The target is profilin-1 (pfn-1) from Caenorhabditis elegans: MSGWNAYIDTMTAAAPSIKRCAIVGAADGSVWARTEADNVFKASEEELKTFVALFNDVTQVPAKGADIEGVHYVVPRTEESLIFGKKENTGFFAVKTKSAVLIAVYEGPNEVAAQVRKAVESMQTYLNNAGY

The starting binder is a nanobody, numbered sequentially along its chain: EVQLVESGGGLVQPGGSLTLSCAASGFTFDDYALAWYRQAPGKKRELVAGISSGGDTVYMDSVKGRFTISRDNAKNSVYLQMNSLRAEDTAVYYCAAPSPEDTGFDYWGQGTLVTVSS

This is the structural model for those sequences.
């Protein structure tokens, strides 16, 4: 339970609509933990490196959207440490901590999206307070 | 006050075309992504197409190649050109915008009905 996988379990339990998620290094997109098995988070290291670099200037992201797991999402808006995207009945939330980016991919309408955001932001706060 | 007003719905035969329009007011239109959603009877509302503030687009798979979303920032308007319409495209279509305080497309118009029937 001391591994990064416990944090994956915590987020998926807090928001059951999360289908896949990962914790990746903010500097390079390296995977620290992810959902596995039937719900494997399939983003390549090259895609993740590109993705985490979006946090270097979030103001540019709404104009071009974002790609995760080979899927293109429209990004309605951003916040300093938050990027989220929408496609069909799916979406993602990504939040940056001091050292990491938390990524959650979910299914459901906007009402479900609020639960997913809360789960990722709660973990963001926890990790920031722990120095990560 | 944010307002989104859809128009352009109607009855059309399969294979036909319609253009939906959405006039927006009450927010800085240029800064926001906009979207079209639809809801068929007995179905959940689904995102049909989205357009970012910079003009990047996303489409649901079943409409890709048939529908085109566009925006005209000078007119504060977003459009959905629907070509090669099918019976399964029958739905109420909603224009949507994100709220500044939320994480989705939370502002909605009243909807415009599109019926595709022979």

Every structure and binding outcome described here is a computational prediction, not a measurement.

The first step replaces P with Y at position 100, D with G at 102 and T with Y at 103, all in the binder's CDR3 loop, and predicted affinity falls. In the parent, the backbones of P100 and D102 hydrogen-bond to target R77, while T103 rests against target F93 and R117. The variant cannot be placed reliably, so no single replacement can be blamed.

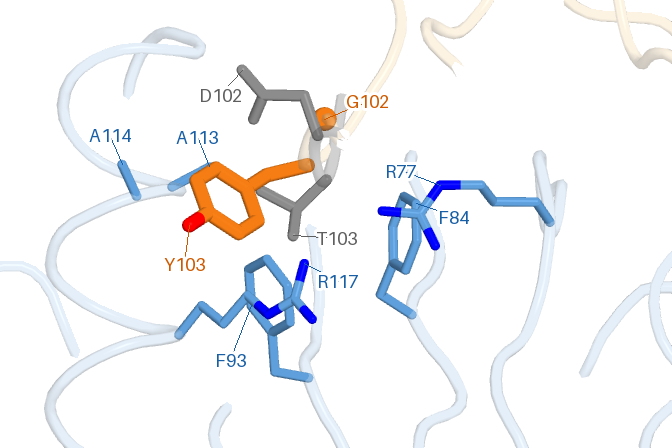
T to Y at 103 and D to G at 102 near target R77, F93 and R117, with old side chains gray, new ones orange and target residues blue. The close-ups each come from a single predicted structure, whose polar contacts are dashed; a bond that most other predictions lack is treated as absent in the text.

Replacing A with Y at position 33 in CDR1 and D with R at 106 in CDR3 is expected to hurt. Binder A33 packs against target P76, whereas D106 only grazes target N110. Tyrosine may be too large beside the proline, but there is no dependable pose to confirm this.

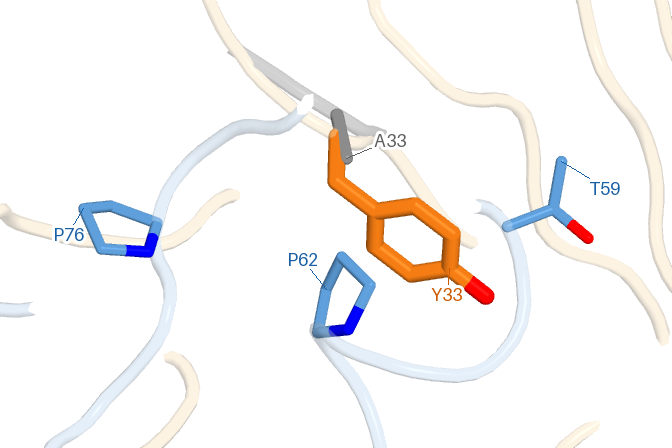
A to Y at 33 near target P62 and P76, with the old binder laid onto the new pose.

With A to G at position 33, D to G at 102 and T to Y at 103, the nanobody is predicted to bind more weakly. Glycine removes the methyl group that meets target P76, a plausible cost, although the new binding geometry is uncertain.

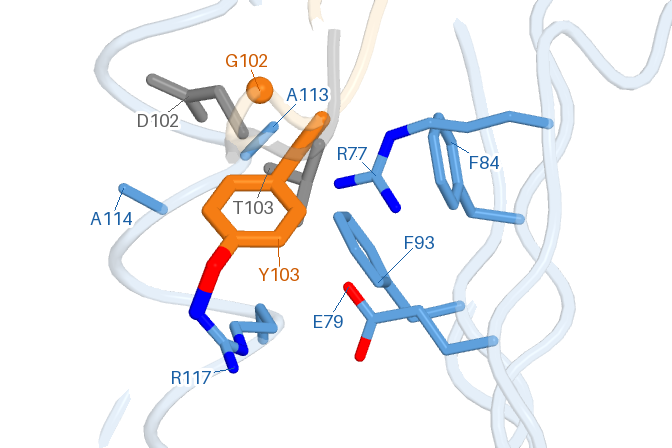
T to Y at 103 and D to G at 102 among target R77, F84, F93 and R117.

Pairing S to R at position 99 with T to Y at 103 has a negative predicted effect. The parent's S99 holds target R77 through its backbone, and arginine could bring unwelcome positive charge nearby. Without a trustworthy pose, the cause stays open.

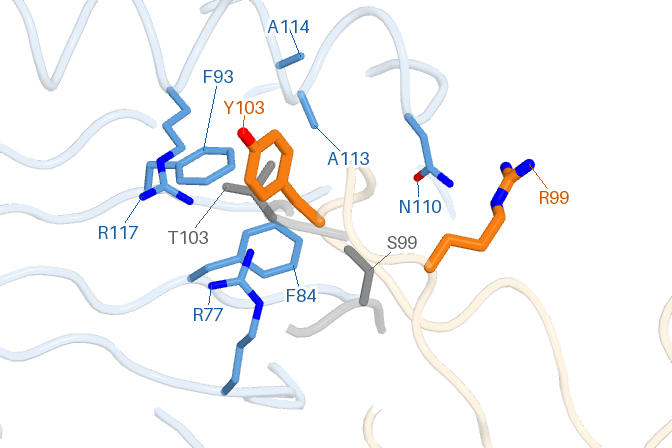
T to Y at 103 and S to R at 99 near target R77, F93 and R117.

The next step combines S to Y at position 53 in CDR2, D to G at 102 and T to Y at 103, and predicted affinity rises. Each keeps its partners: Y53 brushes target P62 and A63, G102 bonds to target R77, and Y103 lies against target F93 and R117. Elsewhere, binder Y32 gains packing with target R77, and binder V58 with target Y73, suggesting a small shift in fit. The same CDR3 pair fares poorly in earlier combinations, so context appears to matter. This design becomes the parent.

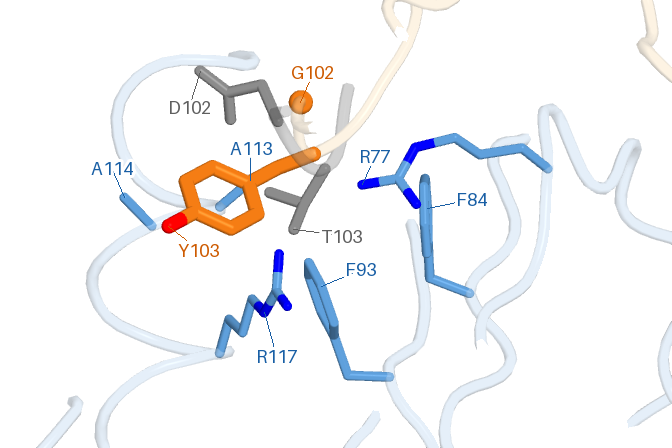
T to Y at 103 and D to G at 102 beside target R77, F93 and R117.

Predicted affinity decreases with Y to S at position 53, E to S at 101 and G to D at 102. Of the old residues, only G102 makes a substantial contact, its backbone bond to target R77. The variant has no reliable placement, but it suggests that Y103 is insufficient to preserve the gain.

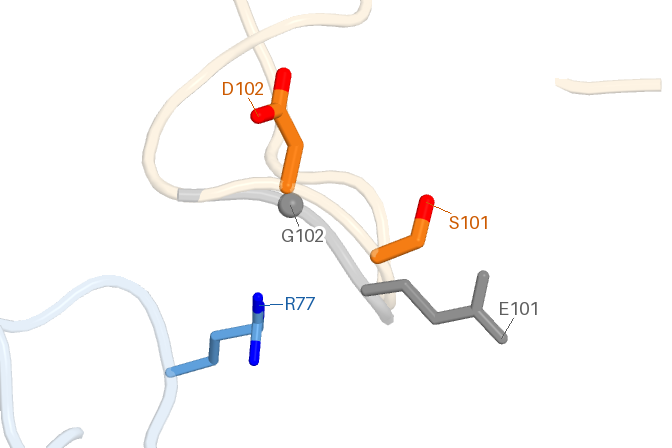
G to D at 102 and E to S at 101 beside target R77.

Y to S at position 53 together with S to R at 99 is expected to hurt. Both positions keep their contacts, but binder Y32 and P98 lose their packing against target R77, and binder A33 loses a backbone hydrogen bond with target P76. The cost therefore seems indirect, arising from how the loops sit.

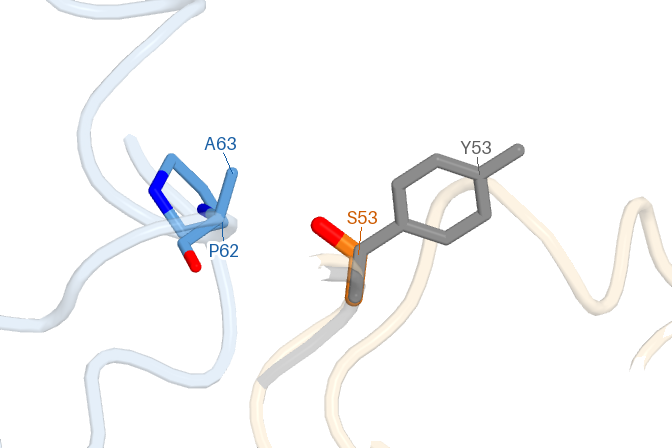
Y to S at 53 next to target P62 and A63.

After D to A at position 31 in CDR1, predicted affinity falls slightly. Either residue only skims target P62. However, neighbouring Y32 loses its packing with target R77, A33 its bond to target P76, and framework L47 its contact with target K86. The aspartate may help position CDR1.

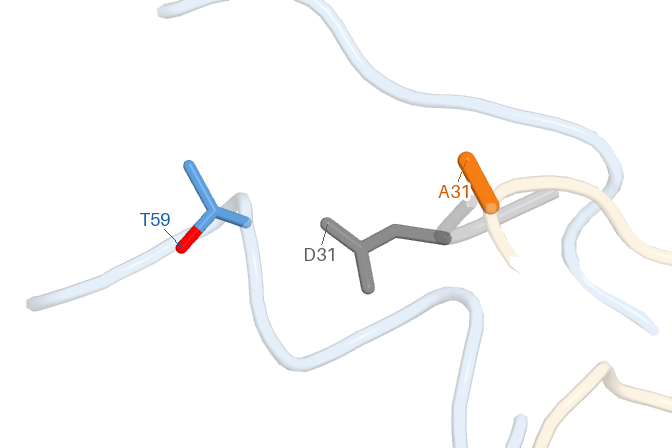
D to A at 31 near target T59.

E to S at position 101 leaves predicted affinity about the same. Glutamate hardly reaches target R77, whereas serine bonds to it through the backbone, and binder Y103 adds packing with target N110 and A113. These gains may be offset as binder L47 withdraws from target K86 and K87, and binder D56 stops packing against target H72. The parent is retained.

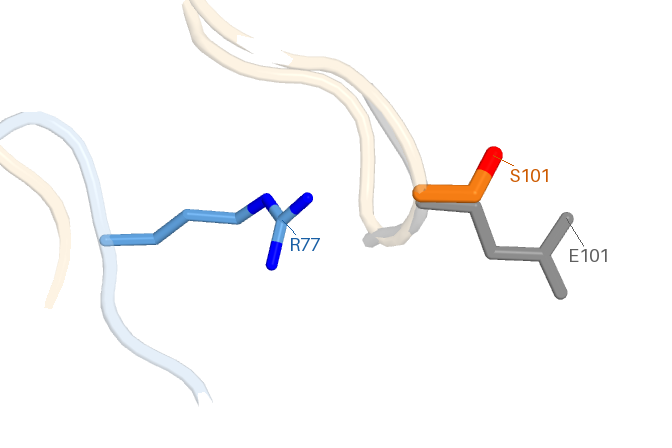
E to S at 101 beside target R77.

With S to G at position 52, Y to S at 53 and S to R at 99, the nanobody is predicted to bind far more tightly. Position 52 gives up its hydrogen bond and packing with target A63, but S53 now bonds to the backbones of target P62 and A63. R99 keeps the backbone bond to target R77. Because the other two replacements are unfavourable as a pair in the same parent, G52 makes the difference in this setting. Lacking a side chain, it probably lets CDR2 settle where S53 can reach the target's main chain. All three are carried forward.

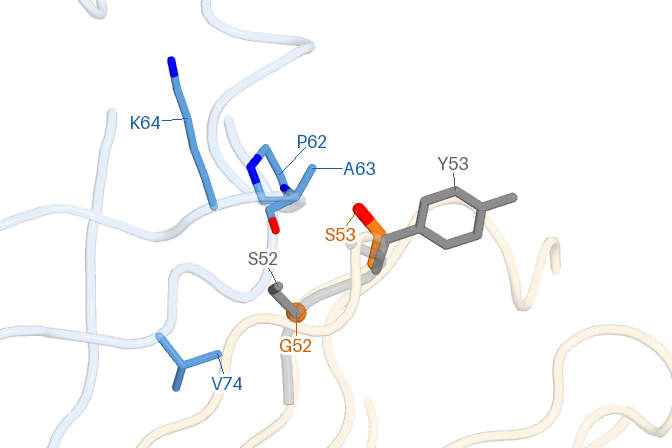
S to G at 52 and Y to S at 53 near target P62, A63 and V74.

Predicted affinity increases with L to M at position 34, G to D at 55, R to T at 99 and P to S at 100. M34, like leucine, has no steady target contact, position 55 stays marginal to target A63, and T99 retains its bond to target R77. S100 adds a backbone bond to that arginine, perhaps because removing proline frees the loop. Binder S53 gains packing with target P62, while binder G54 loses a backbone bond to target A63. No replacement can be credited alone, and all four enter the parent.

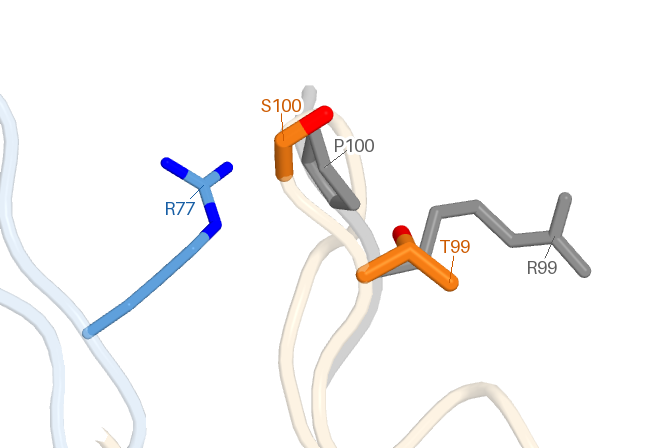
P to S at 100 and R to T at 99 beside target R77.

The predicted effect of S to M at position 53, D to V at 56, E to Q at 101 and Y to V at 103 is strongly negative. Hydrogen bonds disappear between binder 53 and target A63, binder 56 and target H72, and the backbone of binder 101 and target R117. Packing broadens at 53, 56 and 103, and V103 gains a backbone bond to target K86. These additions apparently cannot make up for the lost polar contacts.

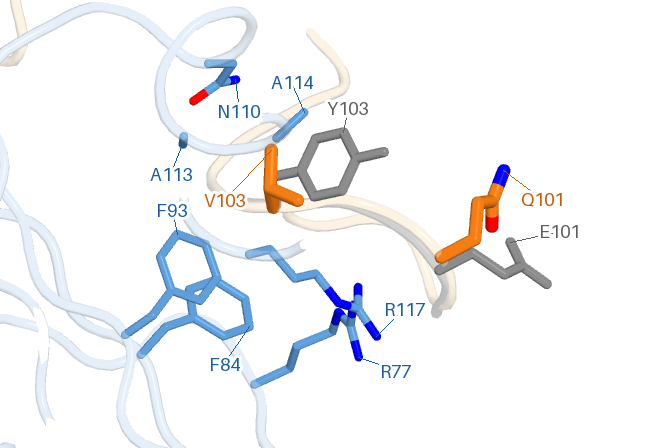
Y to V at 103 and E to Q at 101 near target R77, F93 and R117.

A step combining T to R at position 99, S to D at 100, E to T at 101 and Y to L at 103 is expected to help slightly. Positions 99 and 100 keep their backbone bonds to target R77, while 101 loses its bond to target R117. L103 leaves target F93, adds packing with N110 and A113 on the target helix, and bonds through its backbone to target K86. That fit may narrowly outweigh the losses, which include binder V58's contact with target K87 and binder G102's bond to target R77. The variant becomes the parent.

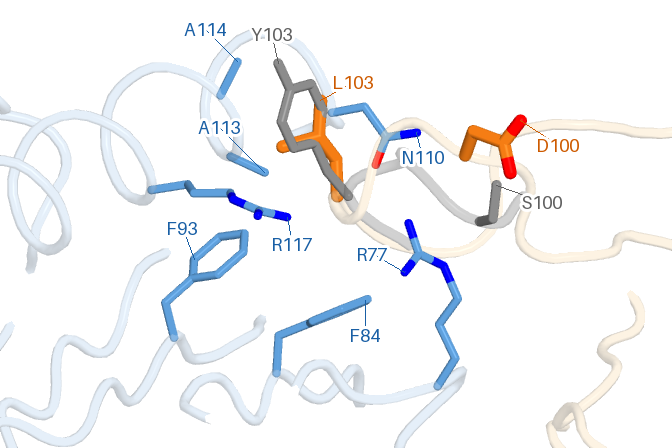
Y to L at 103 and S to D at 100 near target R77, N110, A113 and R117.

Predicted affinity is essentially unchanged by D to T at position 31, I to V at 51 and L to Y at 103. The first two remain peripheral, near target P62 and V74 respectively. Tyrosine gives up leucine's contacts with target K86 and N110, and binder K64 approaches the like-charged target K87. In apparent compensation, binder V58 regains target K87 and binder G102 regains target R77. The parent stays.

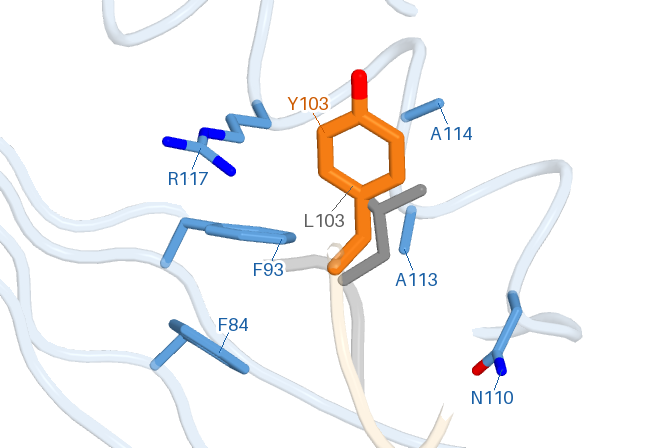
L to Y at 103 near target N110, A113, A114 and R117.

On replacing G with W at position 102, predicted affinity falls sharply. Glycine's backbone bond to target R117 is lost, and the large indole only brushes target R77, F84 and R117. Binder Y37 and R45 find target N110 and E111, while binder L47, V58 and Y59 lose contacts with target K86, H72 and K87 respectively. Such scattered changes suggest that the bulk displaces the whole nanobody.

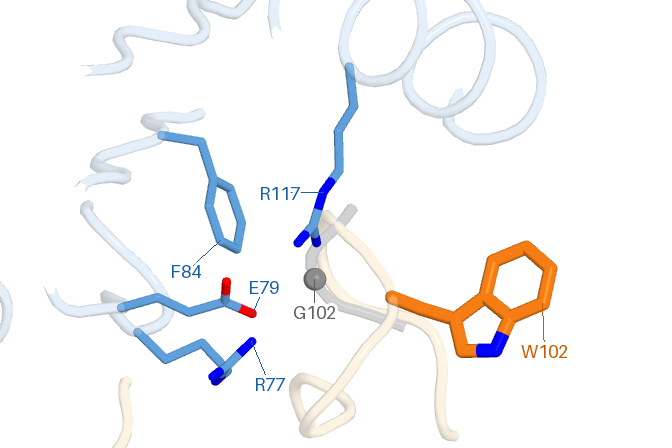
G to W at 102 among target R77, E79, F84 and R117.

G to A at position 54 gives a design predicted to bind more weakly. The added methyl packs against target A63, which glycine scarcely meets, but backbone bonds from binder Y59 to target K87 and binder L103 to target K86 disappear. Even a small side chain here may disturb the wider fit.

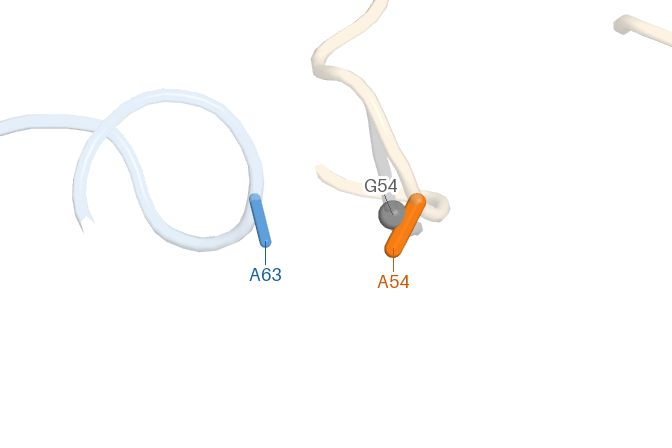
G to A at 54 next to target A63.

The best design overall comes from the thirteenth step and is predicted to bind far more tightly than the start, with a confidently modelled interface. It carries M34, G52, D55, R99, D100, T101, G102 and L103: EVQLVESGGGLVQPGGSLTLSCAASGFTFDDYAMAWYRQAPGKKRELVAGIGSGDDTVYMDSVKGRFTISRDNAKNSVYLQMNSLRAEDTAVYYCAAPRDTGLGFDYWGQGTLVTVSS

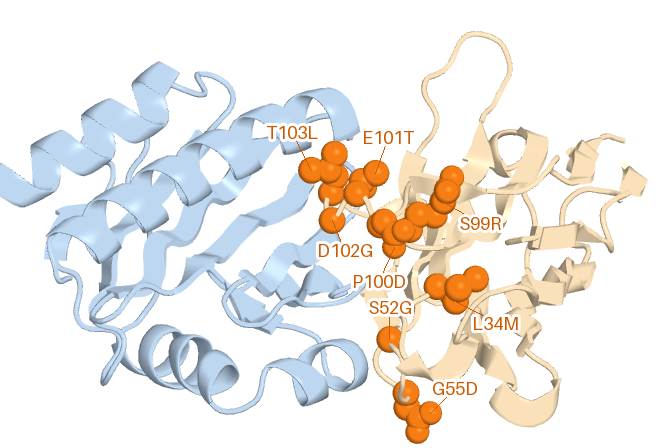
The final complex, with the target pale blue, the binder pale orange and side chains that differ from the start as orange spheres.

The predictions favor a binder that meets this target's exposed backbone and R77 with well-placed hydrogen bonds. In CDR2, that means glycine at 52 and 54, serine at 53 for target P62 and A63, and probably aspartate at 56 for target H72. Around target P76 and R77, binder Y32, a small A33 and P98 supply packing, while positions 99 and 100 bond through the backbone and accept several side chains. Near the target helix, glycine suits binder position 102, and leucine or tyrosine suits 103. Binder L47, V58 and F105 add hydrophobic packing, and binder D61 forms a salt bridge with target K87, although alternatives there are untested. The predictions argue against bulk at 102, even a methyl at 54, and probably against trading CDR2's hydrogen-bonding side chains for hydrophobic ones.